Mutating a minibinder against ketosteroid isomerase

The target was ketosteroid isomerase from Bacteroidota: MNAEQQLITTFYANFQQGNWRGMLDCYHEEVFFYDPVFGNLEGSKVRAMWEMLLSNAKGMTLDFSNVSGGDGYGSCEWTATYTFPPTGRKVINKGQAYFFIGEGKIAEHHDDFNLWRWSTQALGLQGLLFGWTSTLRNGIRNKARRNLDKFIAAKTTSL

The starting binder was: QEEKKRKKRRELEKVLEELEEEYEKFKEAAARRGSGDSEEDREEDELYKLAIELLKEEIKSLQ

Folding the sequences together gives this model.
Amino acid sequence: MNAEQQLITTFYANFQQGNWRGMLDCYHEEVFFYDPVFGNLEGSKVRAMWEMLLSNAKGMTLDFSNVSGGDGYGSCEWTATYTFPPTGRKVINKGQAYFFIGEGKIAEHHDDFNLWRWSTQALGLQGLLFGWTSTLRNGIRNKARRNLDKFIAAKTTSL
Amino acid sequence: QEEKKRKKRRELEKVLEELEEEYEKFKEAAARRGSGDSEEDREEDELYKLAIELLKEEIKSLQ
């Protein structure tokens, strides 16, 4: 395994153990992140997102495979299995991750997965019937970002 | 009661029309890619078919 592959493997090994702090140690301080649910996040918001997700996840498991890396780039395939708390529905979300790595840290992390398929699993019939629409997709993103903002605010207030 | 049912039916018919248009665009794009057997395209195609079928059944139930 080369250095990029080792970093990606370490990142996901920490994910599997529920160790969000270990995941964050793999990131550059000003990391850029994207996924279909949250959209673009940067720096401290990315770190808060992982803390929130792993702190609130019950029964979440992650599998990853086909780790590739070289010349500051990396990629892999992943499968996350969990219960979506707002609906109690089981999700098996499959996707691909792409990384840009500089100075031994992940500087950019892009997750790609089918949001319609995700919404069908997470939301059921409503997700199936409307998950292809921008209206539902934007609604999902707005709610996810509001939940993150609430999480950040709660940690700040408790200081 | 019958007015709510007719309004709901008309709303779903509009959604179905839009969904069928999106499905045609998807099929055209998939044909241009030459990737009709890709797992991603098959999964998306299955989602379209299921959503269209269920909308038609719901609309039928309101007639």
């Amino acid at each position: 395994m080369n250095a990029e592959q080792q970093l990606i493997t370490t990142f996901y090994a920490n994910f599997q153990q529920g160790n969000w702090r270990g995941m964050l140690d793999c990131y550059h301080e000003e990391v850029f992140f994207y996924d279909p649910v949250f959209g673009n996040l940067e720096g401290s918001k990315v770190r808060a997102m992982w803390e929130m997700l792993l702190s609130n996840a019950k029964g979440m498991t992650l599998d990853f495979s086909n780790v590739s890396g070289g010349d500051g780039y990396g990629s892999c395939e992943w499968t996350a299995t969990y219960t979506f708390p707002p609906t109690g529905r089981k999700v098996i979300n499959k996707g691909q991750a792409y990384f840009f790595i500089g100075e031994g840290k992940i500087a950019e992390h892009h997750d790609d997965f089918n949001l319609w398929r995700w919404s069908t699993q997470a939301l059921g019939l409503q997700g199936l019937l409307f998950g292809w629409t921008s209206t539902l997709r934007n609604g999902i993103r707005n709610k996810a970002r509001r939940n993150l903002d609430k999480f950040i605010a709660a940690k700040t207030t408790s200081l | 009661q019958e007015e709510k049912k007719r309004k709901k039916r008309r709303e779903l018919e509009k959604v179905l029309e839009e969904l069928e248009e999106e499905y045609e665009k998807f099929k055209e794009a998939a044909a241009r890619r030459g990737s009709g057997d890709s797992e991603e395209d098959r999964e998306e195609d299955e989602l379209y078919k299921l959503a269209i079928e269920l909308l038609k059944e719901e609309i039928k139930s309101l007639q």

All structures and binding outcomes described here were predicted by computer, not measured.

The first mutant carried E18I in the binder's first helix. The starting design had no reliable position on the target, so E18 had no known partners. Predicted binding was weaker. The mutant also failed to settle on the target, leaving no contacts to explain the decline.

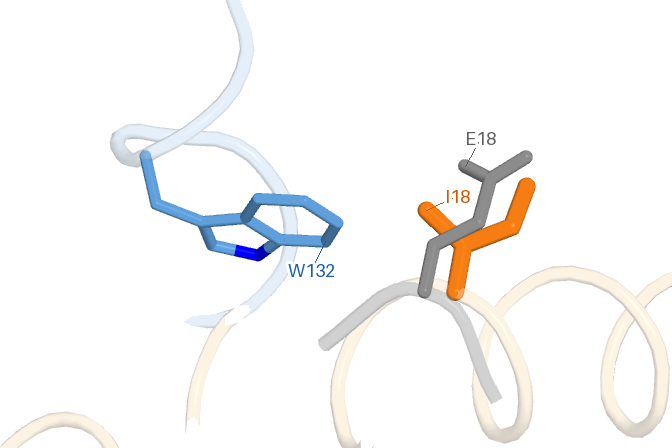
E18I near target W132, with the old side chain in gray, the new one in orange and the target in blue. In every panel, a dashed line is a polar contact in that particular model; some don't hold up in repeat predictions, and the text doesn't count them.

L47Q put a polar amide in the second helix, where the leucine likewise had no assignable contacts. Predicted affinity was essentially unchanged. Neither version docked convincingly, so the comparison said little about this position.

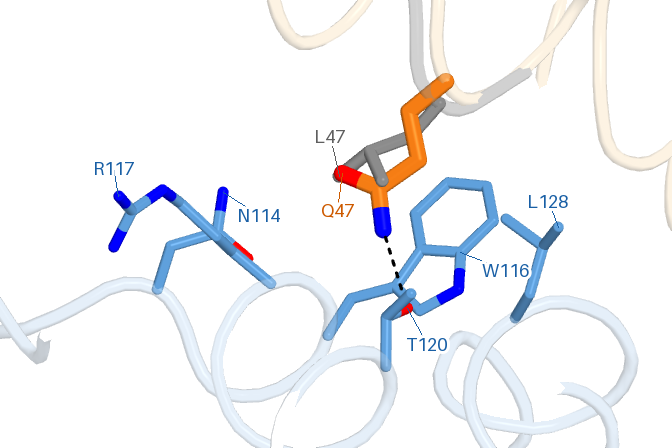
L47Q with target N114, W116, R117, T120 and L128.

E17K and E44N together replaced a glutamate in each helix of the still undocked starting design. The mutant outperformed it in silico and became the running best. The binder now had a defined placement, with N44 hydrogen-bonded to target N114 and K17 making no lasting contact. The new bond may have helped anchor it, although the reduced negative charge could also have mattered, and neither mutation was tested alone.

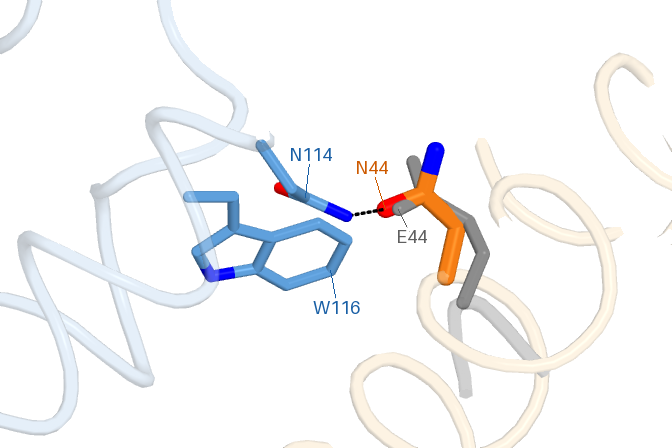
E44N with target N114 and W116.

L47T shortened a leucine that, in the new running best, lay against target W116, R117 and T120. Predicted affinity fell sharply, and the binding arrangement became uncertain. Threonine is smaller, more polar and less suited to a helix, so it probably could not replace leucine's nonpolar packing.

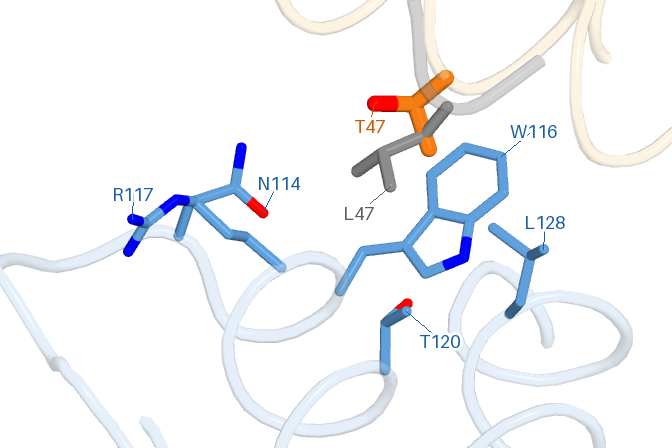
L47T with target N114, W116, R117, T120 and L128.

E18Y introduced an aromatic ring where the glutamate only grazed target W132. The predicted effect was negative, and no dependable complex emerged. So faint a contact did not explain the loss, but both isoleucine and tyrosine had now fared worse than glutamate here.

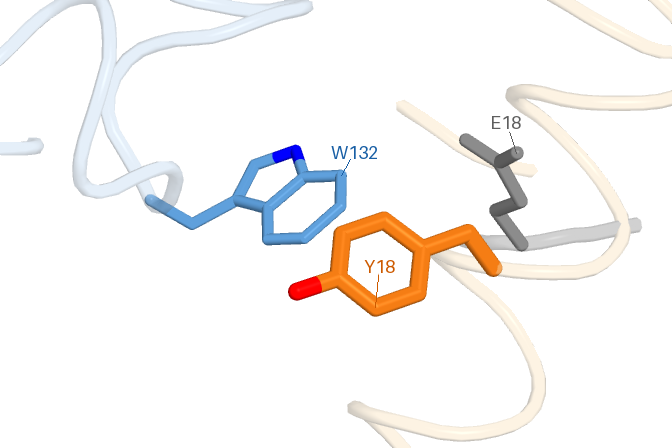
E18Y beside target W132.

L47I exchanged the leucine touching target W116, R117 and T120 for its isomer. This mutant was expected to be a much weaker binder and could not be placed reliably. Size and hydrophobicity were preserved, which pointed to shape: isoleucine, like threonine, branches next to the backbone and may have fitted poorly.

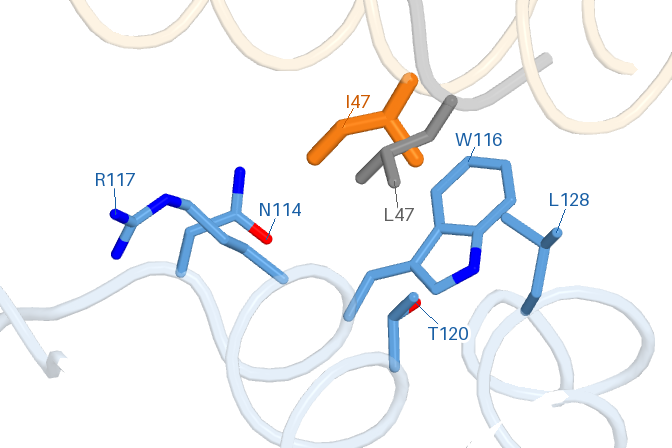
L47I with target N114, W116, R117, T120 and L128.

Y48V removed the second-helix ring that rested on target W116. Predicted binding weakened, and the binder lost its defined position. Valine presumably lacked the reach and broad face needed to cover a tryptophan.

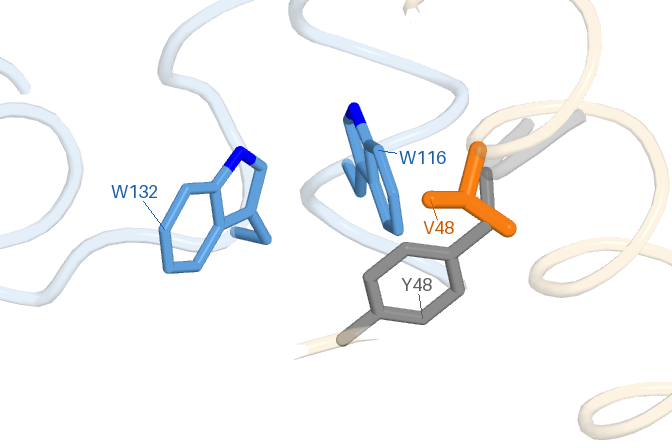
Y48V with target W116 and W132.

L19V and L47W shrank a leucine touching target W132 and enlarged the one touching target W116, R117 and T120. The mutant underperformed badly in silico, with no trustworthy docking. Valine may have left a gap, or tryptophan may have crowded the interface, but the two effects could not be separated.

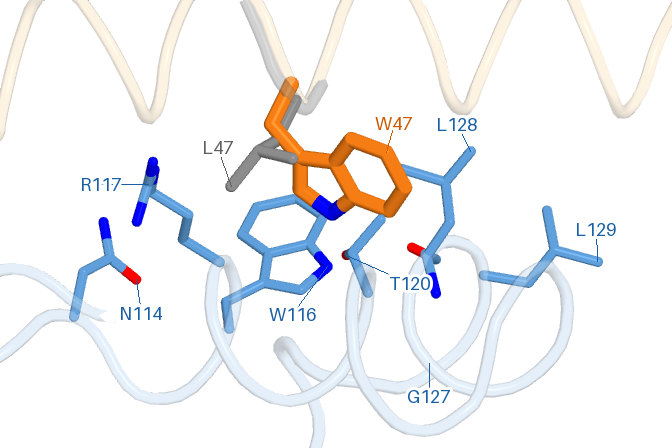
L47W laid onto the earlier design's pose, with nearby target residues including W116, R117, T120 and L128.

L47A trimmed the side chain against target W116, R117 and T120 to a methyl group. Predicted affinity fell, though less than with threonine or isoleucine, and the placement was again uncertain. Alanine favors helices and is unlikely to clash, so losing packing seemed less costly than introducing a branch near the backbone.

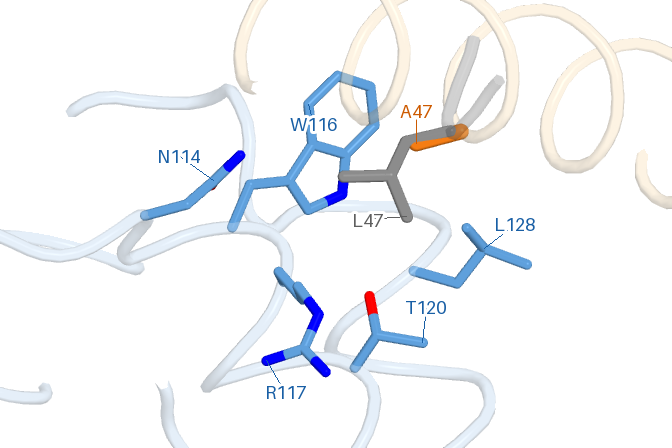
L47A with target N114, W116, R117, T120 and L128.

L55F enlarged a second-helix leucine that contacted target L129. Predicted binding was much stronger, and this mutant became the running best. F55 touched both L129 and F130 of the target, while binder L54 gained a contact with L129 and binder V15 lost its contact with F130. The ring probably covered this hydrophobic patch more fully than leucine had.

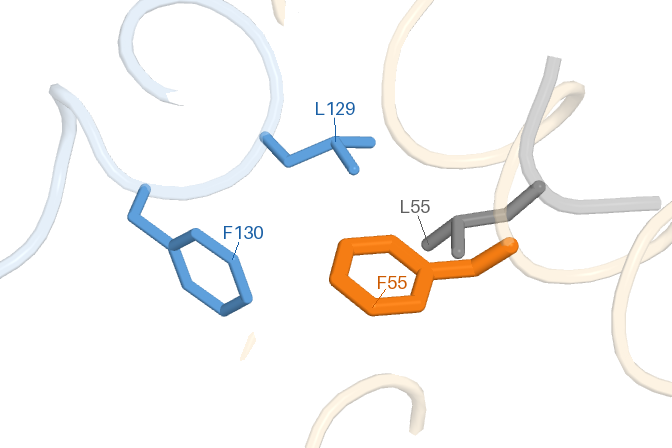
L55F with target L129 and F130.

L50R and L54M replaced leucines lying against target L128 and L129, respectively. The predicted effect was positive, and both were carried forward. R50 still touched L128, plausibly through the hydrocarbon part of its side chain, while M54 shifted to target L125. Long, flexible side chains may have followed this surface better, but neither mutation could be credited individually.

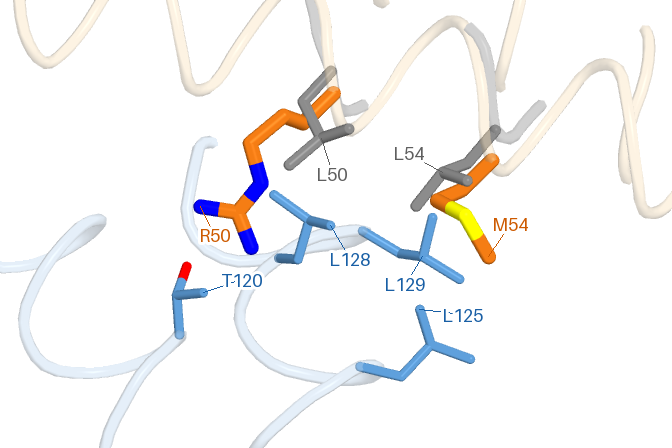
L50R and L54M with target T120, L125, L128 and L129.

E58L changed a glutamate near the end of the second helix that had no persistent partner on the target. Predicted affinity rose, giving a new running best. L58 packed against target L129, as did binder M54, and binder V15 now met target F130 and W132. Replacing a charge with a nonpolar side chain apparently extended the hydrophobic interface by a helical turn.

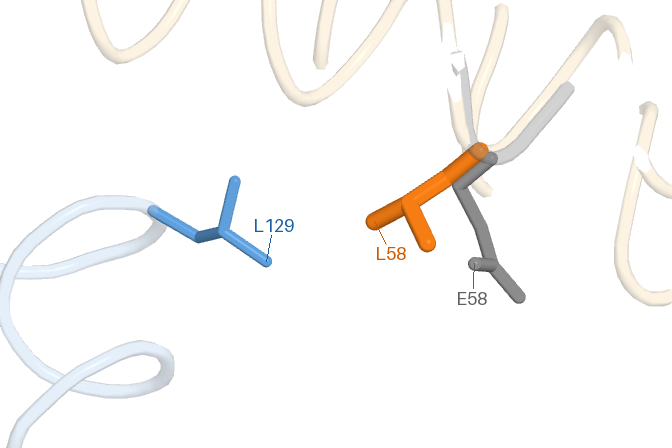
E58L beside target L129.

Y48F and K49R removed the hydroxyl from the ring on target W116 and swapped a basic residue that made no regular contact. Predicted binding was about the same, so neither was kept. F48 still lay on W116 and R49 found no stable partner, suggesting that the ring mattered more than its hydroxyl.

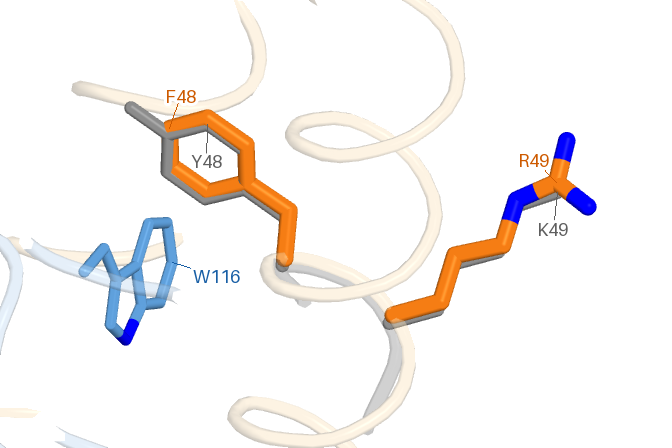
Y48F and K49R with target W116.

Y48A removed the entire ring that contacted target W116. The mutant was expected to be a far weaker binder, and its position on the target was no longer clear. As with valine, the likely cause was the loss of aromatic packing against the tryptophan.

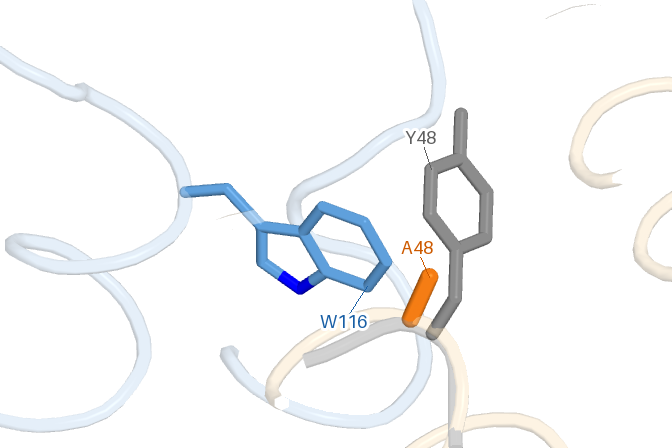
Y48A laid onto the earlier design's pose, beside target W116.

V15T added polarity to a first-helix residue touching target F130 and W132, and was paired with Y48F at the contact with target W116. The mutant performed on a par with the running best in silico and was not retained. All these contacts survived, probably because threonine resembles valine in shape and phenylalanine preserves the ring.

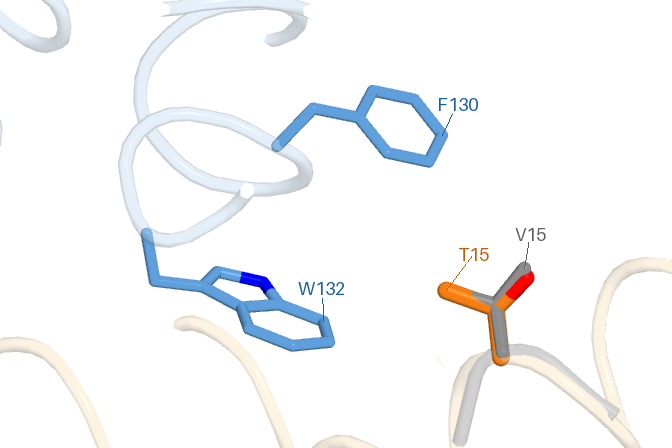
V15T with target F130 and W132.

E21A removed a first-helix charge with no consistent target contact, again alongside Y48F at the residue facing target W116. The predicted effect was neutral, and the running best stayed in place. A21 remained unengaged and F48 kept its partner. Binder L47 regained a contact with target T120 that the running best lacked, without evident benefit.

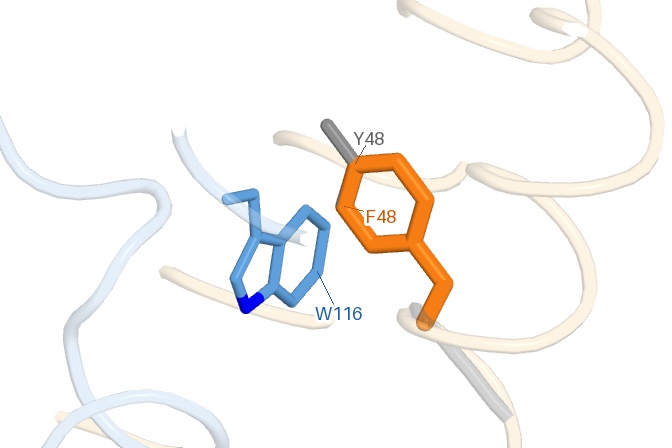
Y48F beside target W116.

E43W replaced a glutamate that formed a salt bridge with target K94, while A51V enlarged an alanine set against target L128. Predicted affinity dropped steeply, and no convincing complex remained. Tryptophan could not form the salt bridge, and valine may have been too bulky for a close approach between helices. Either or both could have been responsible.

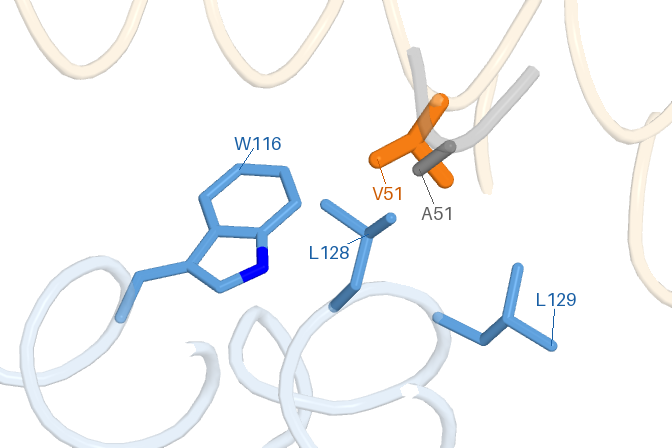
A51V with target W116, L128 and L129.

The best design overall carried E17K, E44N, L50R, L54M, L55F and E58L. It had a confidently modelled interface and was expected to be a much stronger binder than the starting design.

Its sequence was: QEEKKRKKRRELEKVLKELEEEYEKFKEAAARRGSGDSEEDRENDELYKRAIEMFKELIKSLQ

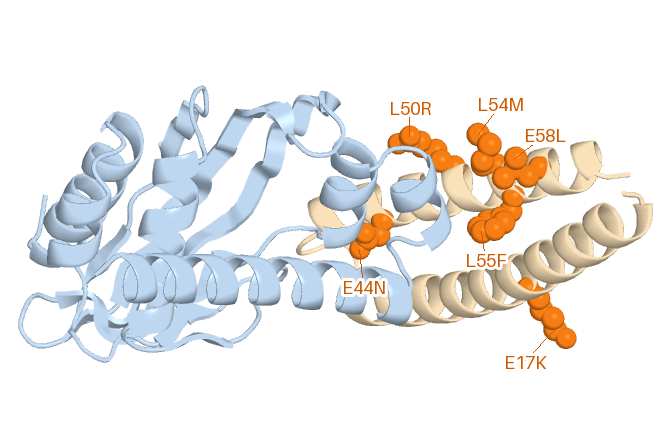
The final complex, with the target in pale blue, the binder in pale orange and the side chains that differ from the start as orange spheres.

For this target, the predictions favored broad nonpolar coverage, supplied mostly by the binder's second helix. Position 47 called for leucine against target W116 and R117, and position 48 for an aromatic ring, tyrosine or phenylalanine, on W116. Farther along, F55 covered target L129 and F130, and L58 extended the contact with L129. Binder R50 and the small A51 met target L128, while M54 spanned target L125 and L129. From the first helix, V15, L19 and E22 lay against target W132, with V15 also reaching F130 and apparently tolerating threonine.

Polar contacts completed the modelled interface. Binder N44 hydrogen-bonded to target N114, and binder E39 and E43 formed salt bridges with target K94. Binder E40 remained close to the like-charged target D112, a possible liability that was never tested.

The predictions argued against alanine, threonine or isoleucine at binder position 47, small side chains at 48, and bulky hydrophobic replacements for E18. They also disfavored L19V with L47W and E43W with A51V, although those mutations were judged only as pairs.